Client: The target is an OsmC family peroxiredoxin from Bacteroidota: MNSHAGCFSMFLSALISEMGMKPDTISTTASVHLTRDEKGPVISKINLNCEVRCKGLSDEMFKELSVEAKEKCPVSRLVSSADIKLNARLISS

The starting antibody Fv, numbered sequentially along each chain: VH: EVQLVQSGGDLVQPGGSLRLSCAVSGFTVEDSQMTWVRQAPGRGLEWVSLIFGKRLRLYADSVKGRFTISRDNSKNTLYLQMNSLRVEDTAVYYCARLSGAEFGGEPRSYWGQGTLVTVSS VL: DIQMTQSPSALSASVGDRVTITCQASQDIYRYLNWYQQKPGKAPKLLIYDASKLATGVPSRFSGGGSGTDFTFTISSLQPEDIATYYCHQYLFDSSTFGQGTKVELK

The predicted pose of the binder on its target:
């Protein structure tokens, strides 16, 4: 799951940079939840927890960009059968 | 290798409508913040609108409710639909990709050639 | 909206003169400011980004400085090809604003 968190962070960084801003830090972790079906363990839920420090970025724009980063990240498509929850926070500027 | 080719400028009467186009090659419009900037004759630059991502569309107060920015990702083309045109909308309109900074590098500043919109009775 | 006040609105100078243009933002824009050059009939050209960094291919006689609300743009030794209008541009996300421009002419 490091690749999912890394993928998300890279896309979010790229989106913020396209808006002309420079994030100071982006920290993302992924928590994986397993359930079982008739074939064995299944990844049922992934929680992405993200904190960003970026001068000048508004909460409103950060929310929009973080949702887009979740949607655009290829690892999200790879695990799309799982319920992916994003908990993103912008640390005070 | 990057080109922004504009079209659609015209002379129109007040209250009329016009659609400006900006065909882009050399980068993907869908992945970029795209901007319209205008310049009235003998005047300075004025930001008009931007589009980014699925949902971000912003407008200058002077054009809100009358202008609509859009894009066609399959044609890699940016549009500005201008309705209820006024004499004060007379300007050269530029499409552009303006970034303050690239990821780890120099920002991109790409501009179209400009297209004249004249609004007069 | 963030107001950008550019000074002066016009100036005349001789070849070799030092030219200084200022921009003042109505609120803190950190270093999110670019400087553009526009010659008649042409689209603007980026000269300075991130307030002080020289764009690729731009002569070293051009420089920028400042942060927060007060920014400067300098041509250390004016050349004939520098006759143009210069604009500051802030891009702090909630608004994108150009200064009103400074027309630089030969005396």

Consultant: All structures and binding changes here are computed, not measured, and reflect how a structure prediction model rates each interface.

Client: What do light-chain Asp50→Glu and Asp94→Glu do?

Consultant: The variant is predicted to bind far worse than the start, our baseline. Asp50 forms a salt bridge with target Lys22, and Asp94 grazes target Ser58. Both swaps keep the charge, so added length may be the trouble, but the variant has no reliable placement to inspect.

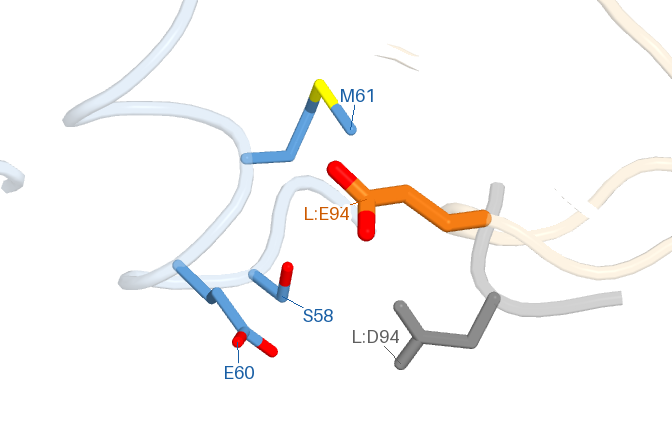
Light-chain Asp94→Glu overlaid on the earlier pose near target Ser58, Glu60 and Met61, with the old side chain gray, the new orange and the target blue. In every panel, a dashed line is a polar contact in that particular model; the discussion ignores those that don't recur across predictions.

Client: And heavy-chain Arg55→Pro with light-chain Phe93→Arg?

Consultant: Predicted binding is much worse, with no dependable pose. Arg55 pairs with target Glu64 and Glu71, while Phe93 rests against target Met19, Met21 and Met61. Losing salt bridges or putting charge among greasy methionines could each be costly.

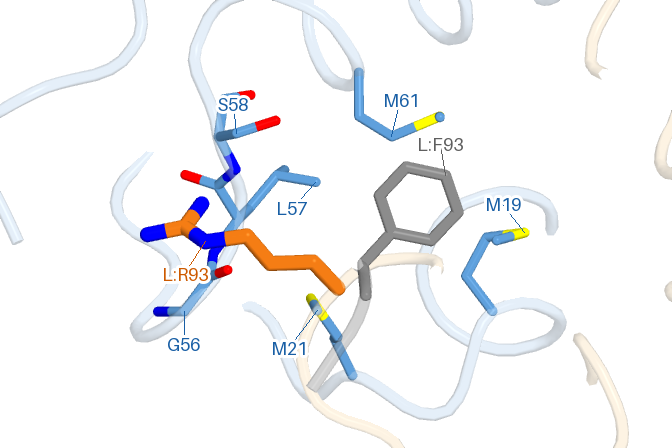
Light-chain Phe93→Arg overlaid on the earlier pose near target Met19, Met21 and Met61.

Client: Suppose light-chain Phe93→Arg comes with light-chain Tyr32→Gly?

Consultant: That is also predicted to bind far worse, and its position is uncertain. Tyr32 lies against target Met21 and Lys55 and hydrogen-bonds to the Lys55 backbone. Glycine has no side chain for either job, though the arginine may share the blame.

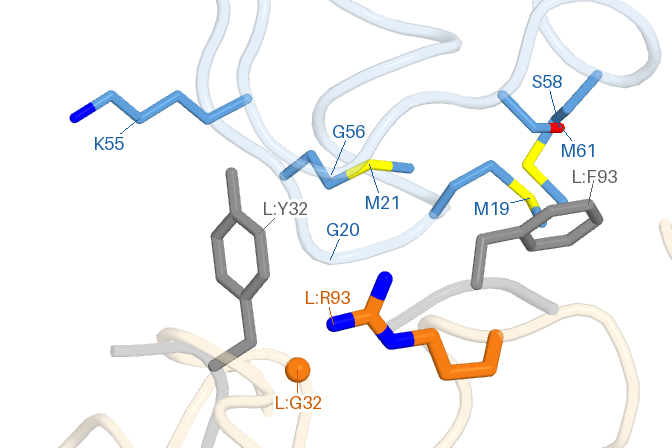
Light-chain Phe93→Arg and Tyr32→Gly near target Met19, Met21, Lys55 and Met61.

Client: What about heavy-chain Ala101→Ser and light-chain Tyr32→Arg?

Consultant: The model expects much worse binding and settles on no pose. Ala101 only brushes target Ser17, which makes Tyr32 the likelier loss. Arginine replaces its ring with a positive charge near target Lys22 and Lys55.

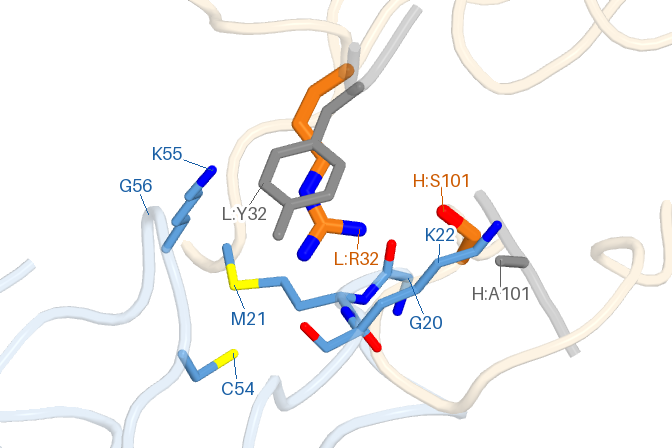
Light-chain Tyr32→Arg, from the variant with heavy-chain Ala101→Ser, overlaid on the earlier pose near target Met21, Lys22 and Lys55.

Client: How do heavy-chain Phe103→Gly and Arg108→Phe fare?

Consultant: They are predicted to bind far worse, without a trustworthy placement. In CDR-H3, Phe103 hardly reaches target Ser17, but Arg108 forms a salt bridge with target Glu18. Phenylalanine cannot supply that charge, and glycine may also loosen the loop.

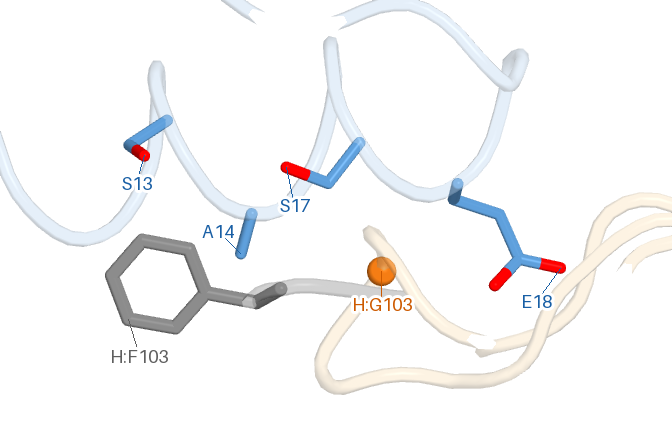
Heavy-chain Phe103→Gly overlaid on the earlier pose near target Ser17 and Glu18.

Client: And light-chain Tyr32→Gln with Tyr91→Ser?

Consultant: Predicted binding is far worse, and the pose is unresolved. Tyr91 covers target Gly20, beside Tyr32's partner Met21. Smaller polar side chains probably leave this loop poorly covered.

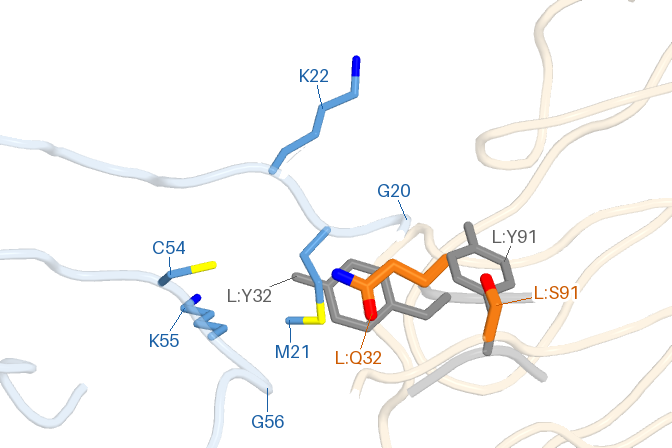
Light-chain Tyr32→Gln and Tyr91→Ser near target Gly20, Met21 and Lys55.

Client: What happens with heavy-chain Ser32→Pro and Arg55→Lys?

Consultant: This variant is predicted to bind worse, again with no firm pose. Ser32 just skims target Glu18, but proline could distort CDR-H1. Lysine keeps Arg55's charge without the broad tip that may help span target Glu64 and Glu71.

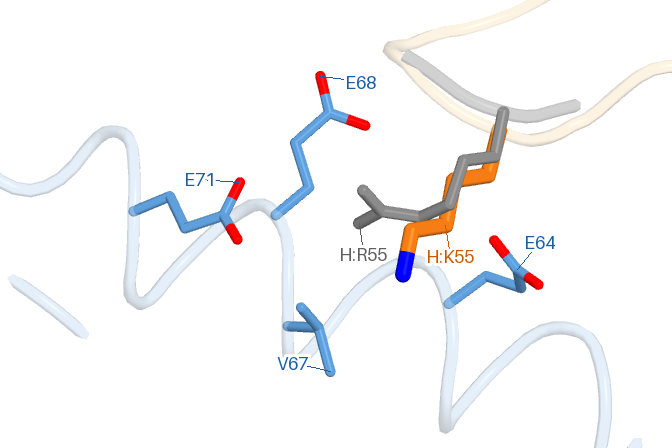
Heavy-chain Arg55→Lys near target Glu64, Glu68 and Glu71.

Client: What about heavy-chain Lys54→Asp and Ser99→Gly?

Consultant: The pair is predicted to bind better and becomes the baseline. Position 54 keeps its backbone hydrogen bond to target Glu68 and trades a salt bridge with target Glu71 for one with target Lys72, despite both glutamates lying close. Position 99 grazes target Glu18 before and after.

Heavy-chain Arg55 loses its bridge to target Glu64, but heavy-chain Leu50 gains target Met19, and heavy-chain Leu56 gains target Glu64 and Leu65. Snugger CDR-H2 packing may explain the gain, though neither swap can be credited alone.

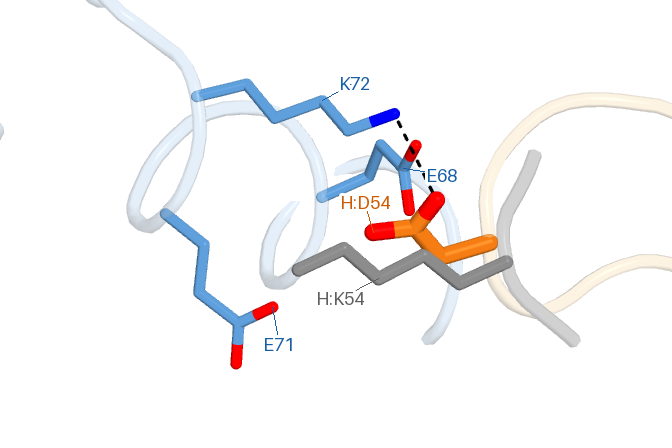
Heavy-chain Lys54→Asp near target Glu68, Glu71 and Lys72.

Client: And light-chain Phe93→Pro on that baseline?

Consultant: Better binding is predicted, so proline carries forward. In that baseline, Phe93 only brushes target Gly56 and Met61, whereas proline nestles against target Met19, Met21 and Met61. Light-chain Tyr32 also gains a hydrogen bond to the target's Lys22 backbone. The compact, nonpolar ring seems to seat CDR-L3 more closely.

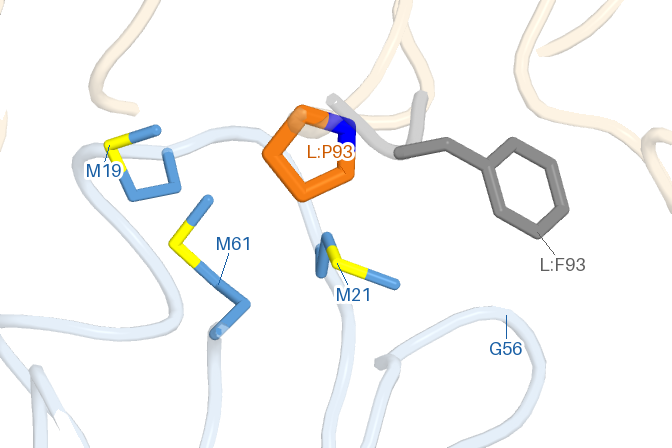
Light-chain Phe93→Pro near target Met19, Met21 and Met61.

Client: What do heavy-chain Phe52→Gln and Gly100→Lys do?

Consultant: They are predicted to bind worse. Phe52 contacts target Leu15, Glu18, Met19 and Leu65. Glutamine keeps Glu18 and hydrogen-bonds to the Leu15 backbone, but gives up the hydrophobic packing. Lys100 reaches target Gly20 while losing glycine's backbone hydrogen bond with Glu18. Heavy-chain Gln33 and Leu50 also leave Met19, and the new contacts apparently don't compensate.

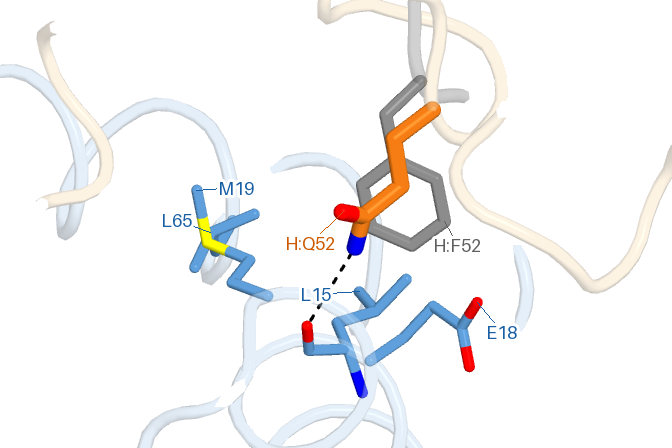
Heavy-chain Phe52→Gln near target Leu15, Glu18, Met19 and Leu65.

Client: How about heavy-chain Ser32→Asn with light-chain Pro93→Arg?

Consultant: The prediction is far worse binding, with no credible pose. Ser32 has little contact to lose, while Pro93 sits among the target's methionines. Every variant with arginine there has fared badly, suggesting that charge is unwelcome, although it always comes with another swap.

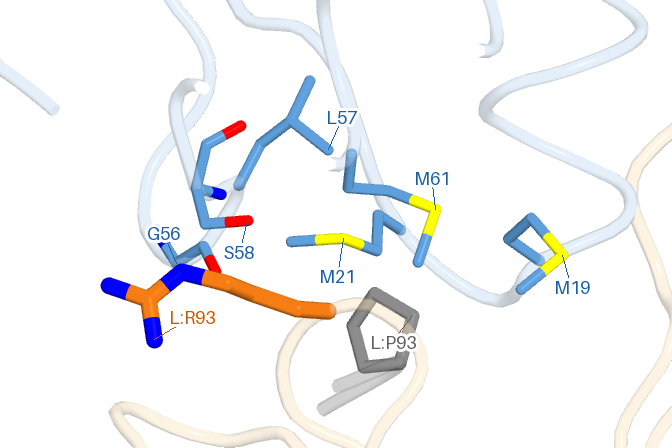
Light-chain Pro93→Arg overlaid on the earlier pose near target Met19, Met21 and Met61.

Client: And heavy-chain Leu56→Trp with light-chain Lys53→Tyr?

Consultant: The model expects them to bind worse. Tryptophan keeps target Met61 and Glu64 and adds Glu60, but loses Met19 and Leu65, perhaps being too bulky for leucine's niche. Heavy-chain Leu50 loses Met19 too. Tyr53 removes a positive charge near target Lys22 but makes no lasting contact.

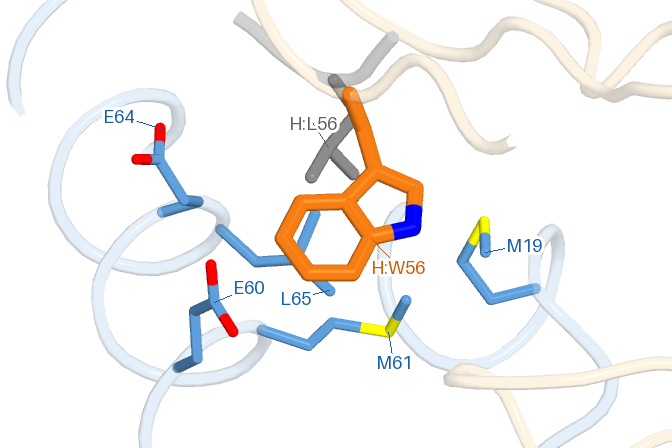
Heavy-chain Leu56→Trp near target Met19, Glu60, Met61, Glu64 and Leu65.

Client: What about heavy-chain Phe52→Val and Arg55→Lys?

Consultant: Predicted binding is worse. Valine holds target Glu18 and Met19 but falls short of Leu15 and Leu65. Lysine loses arginine's bridge to target Glu71 and contact with target Val67. Staying hydrophobic and positive seems insufficient without the original shapes.

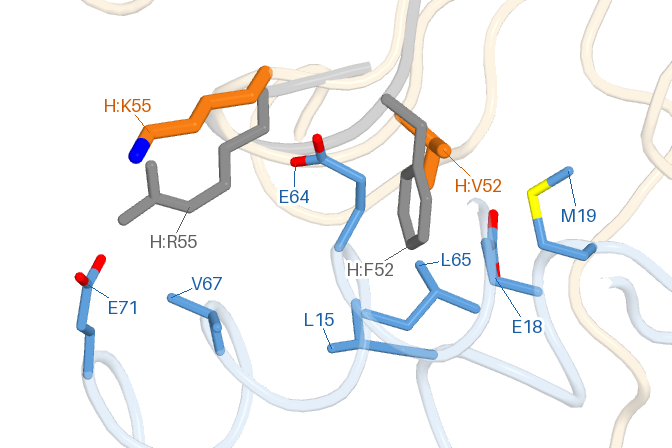
Heavy-chain Phe52→Val and Arg55→Lys near target Leu15, Met19, Leu65 and Glu71.

Client: And heavy-chain Ser32→Thr with light-chain Tyr30→Ser?

Consultant: Predicted binding is about the same, so the baseline stays. Threonine, like serine, skims target Glu18. Light-chain position 30 keeps target Lys55 but loses Gly56. That may be offset by light-chain Asp28 gaining a salt bridge with Lys55, and heavy-chain Gln33 a hydrogen bond to the Glu18 backbone.

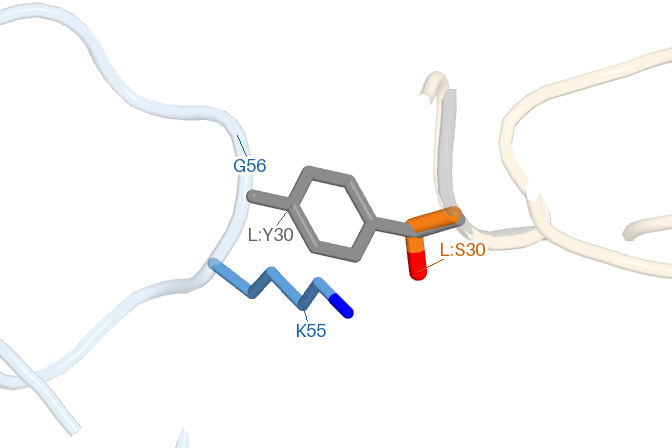
Light-chain Tyr30→Ser near target Lys55 and Gly56.

Client: Suppose heavy-chain Ser32→Thr comes with light-chain Tyr91→Lys?

Consultant: The prediction is essentially unchanged, and neither swap is kept. Thr32 stays peripheral, and lysine only brushes target Met19 and Gly20, where tyrosine covered Gly20. That ring looks dispensable here, hinting that Tyr32 was the larger loss when both light-chain tyrosines changed.

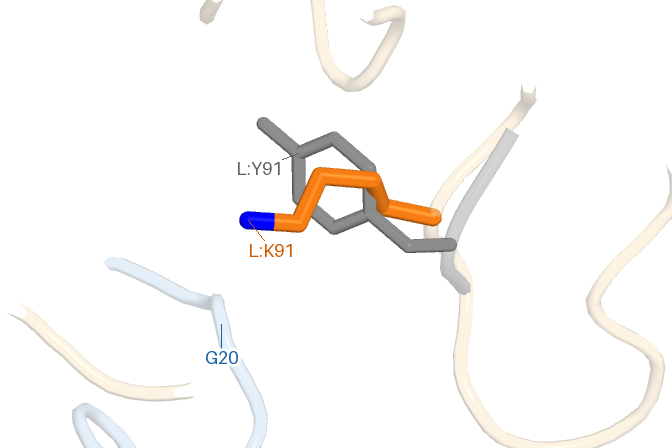
Light-chain Tyr91→Lys near target Gly20.

Client: What do heavy-chain Gln33→Ala and light-chain Leu92→Ile do?

Consultant: This variant is predicted to bind better and becomes the baseline. Alanine still touches target Glu18 and keeps the backbone hydrogen bond to it, which needs no long side chain, but loses target Met19. Isoleucine touches target Met21 and Gly56 more lightly than leucine. These thinner contacts don't explain the gain.

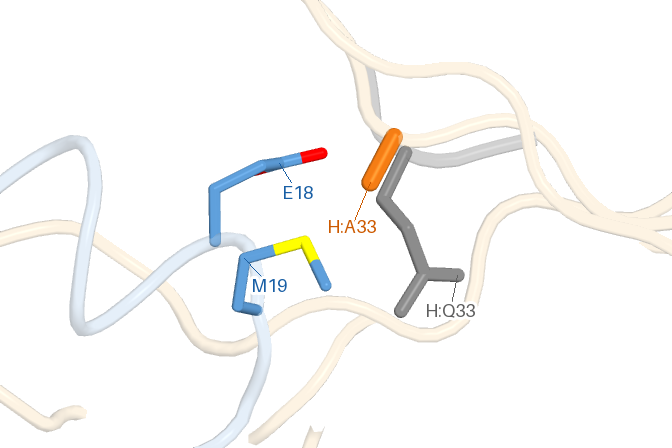
Heavy-chain Gln33→Ala near target Glu18 and Met19.

Client: Which design comes out best overall?

Consultant: That one, carrying heavy-chain Gln33→Ala, Lys54→Asp and Ser99→Gly with light-chain Leu92→Ile and Phe93→Pro. It is predicted to bind far better than the start, with moderate confidence in its interface.

Its sequence is: VH: EVQLVQSGGDLVQPGGSLRLSCAVSGFTVEDSAMTWVRQAPGRGLEWVSLIFGDRLRLYADSVKGRFTISRDNSKNTLYLQMNSLRVEDTAVYYCARLGGAEFGGEPRSYWGQGTLVTVSS VL: DIQMTQSPSALSASVGDRVTITCQASQDIYRYLNWYQQKPGKAPKLLIYDASKLATGVPSRFSGGGSGTDFTFTISSLQPEDIATYYCHQYIPDSSTFGQGTKVELK

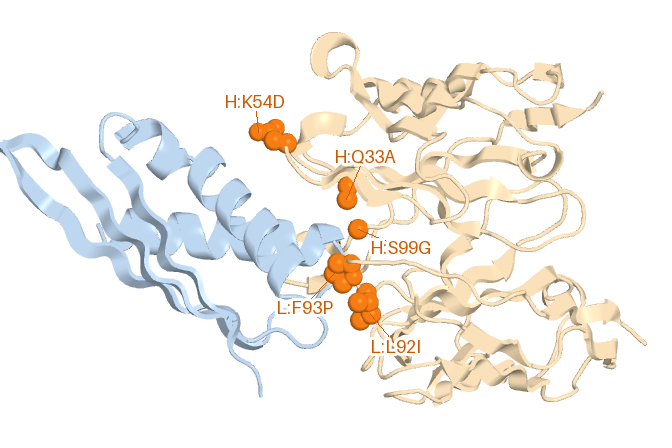
The final complex, with the target pale blue, the binder pale orange and side chains that differ from the start as orange spheres.

Client: So what does this target want from a binder?

Consultant: The predictions favor well-fitted nonpolar side chains over the target's Leu15, Met19, Met21, Met61 and Leu65: an aromatic at heavy-chain 52, leucines at heavy-chain 50 and 56, and proline at light-chain 93. Light-chain Tyr32 adds a ring and hydrogen bonds to the target's loop backbone.

Around that patch, they favor heavy-chain Arg97 and Arg108 at target Glu18, heavy-chain Arg55 at target Glu71, heavy-chain Asp54 at target Lys72, and light-chain Asp50 at target Lys22. Small residues suit heavy-chain 33, 99 and 100, while light-chain 30 and 91 seem tolerant.

Most of this rests on paired swaps, but the predictions argue against putting charge among the methionines, replacing light-chain Tyr32, shrinking heavy-chain Phe52, enlarging heavy-chain Leu56, or giving up heavy-chain Arg55 or Arg108.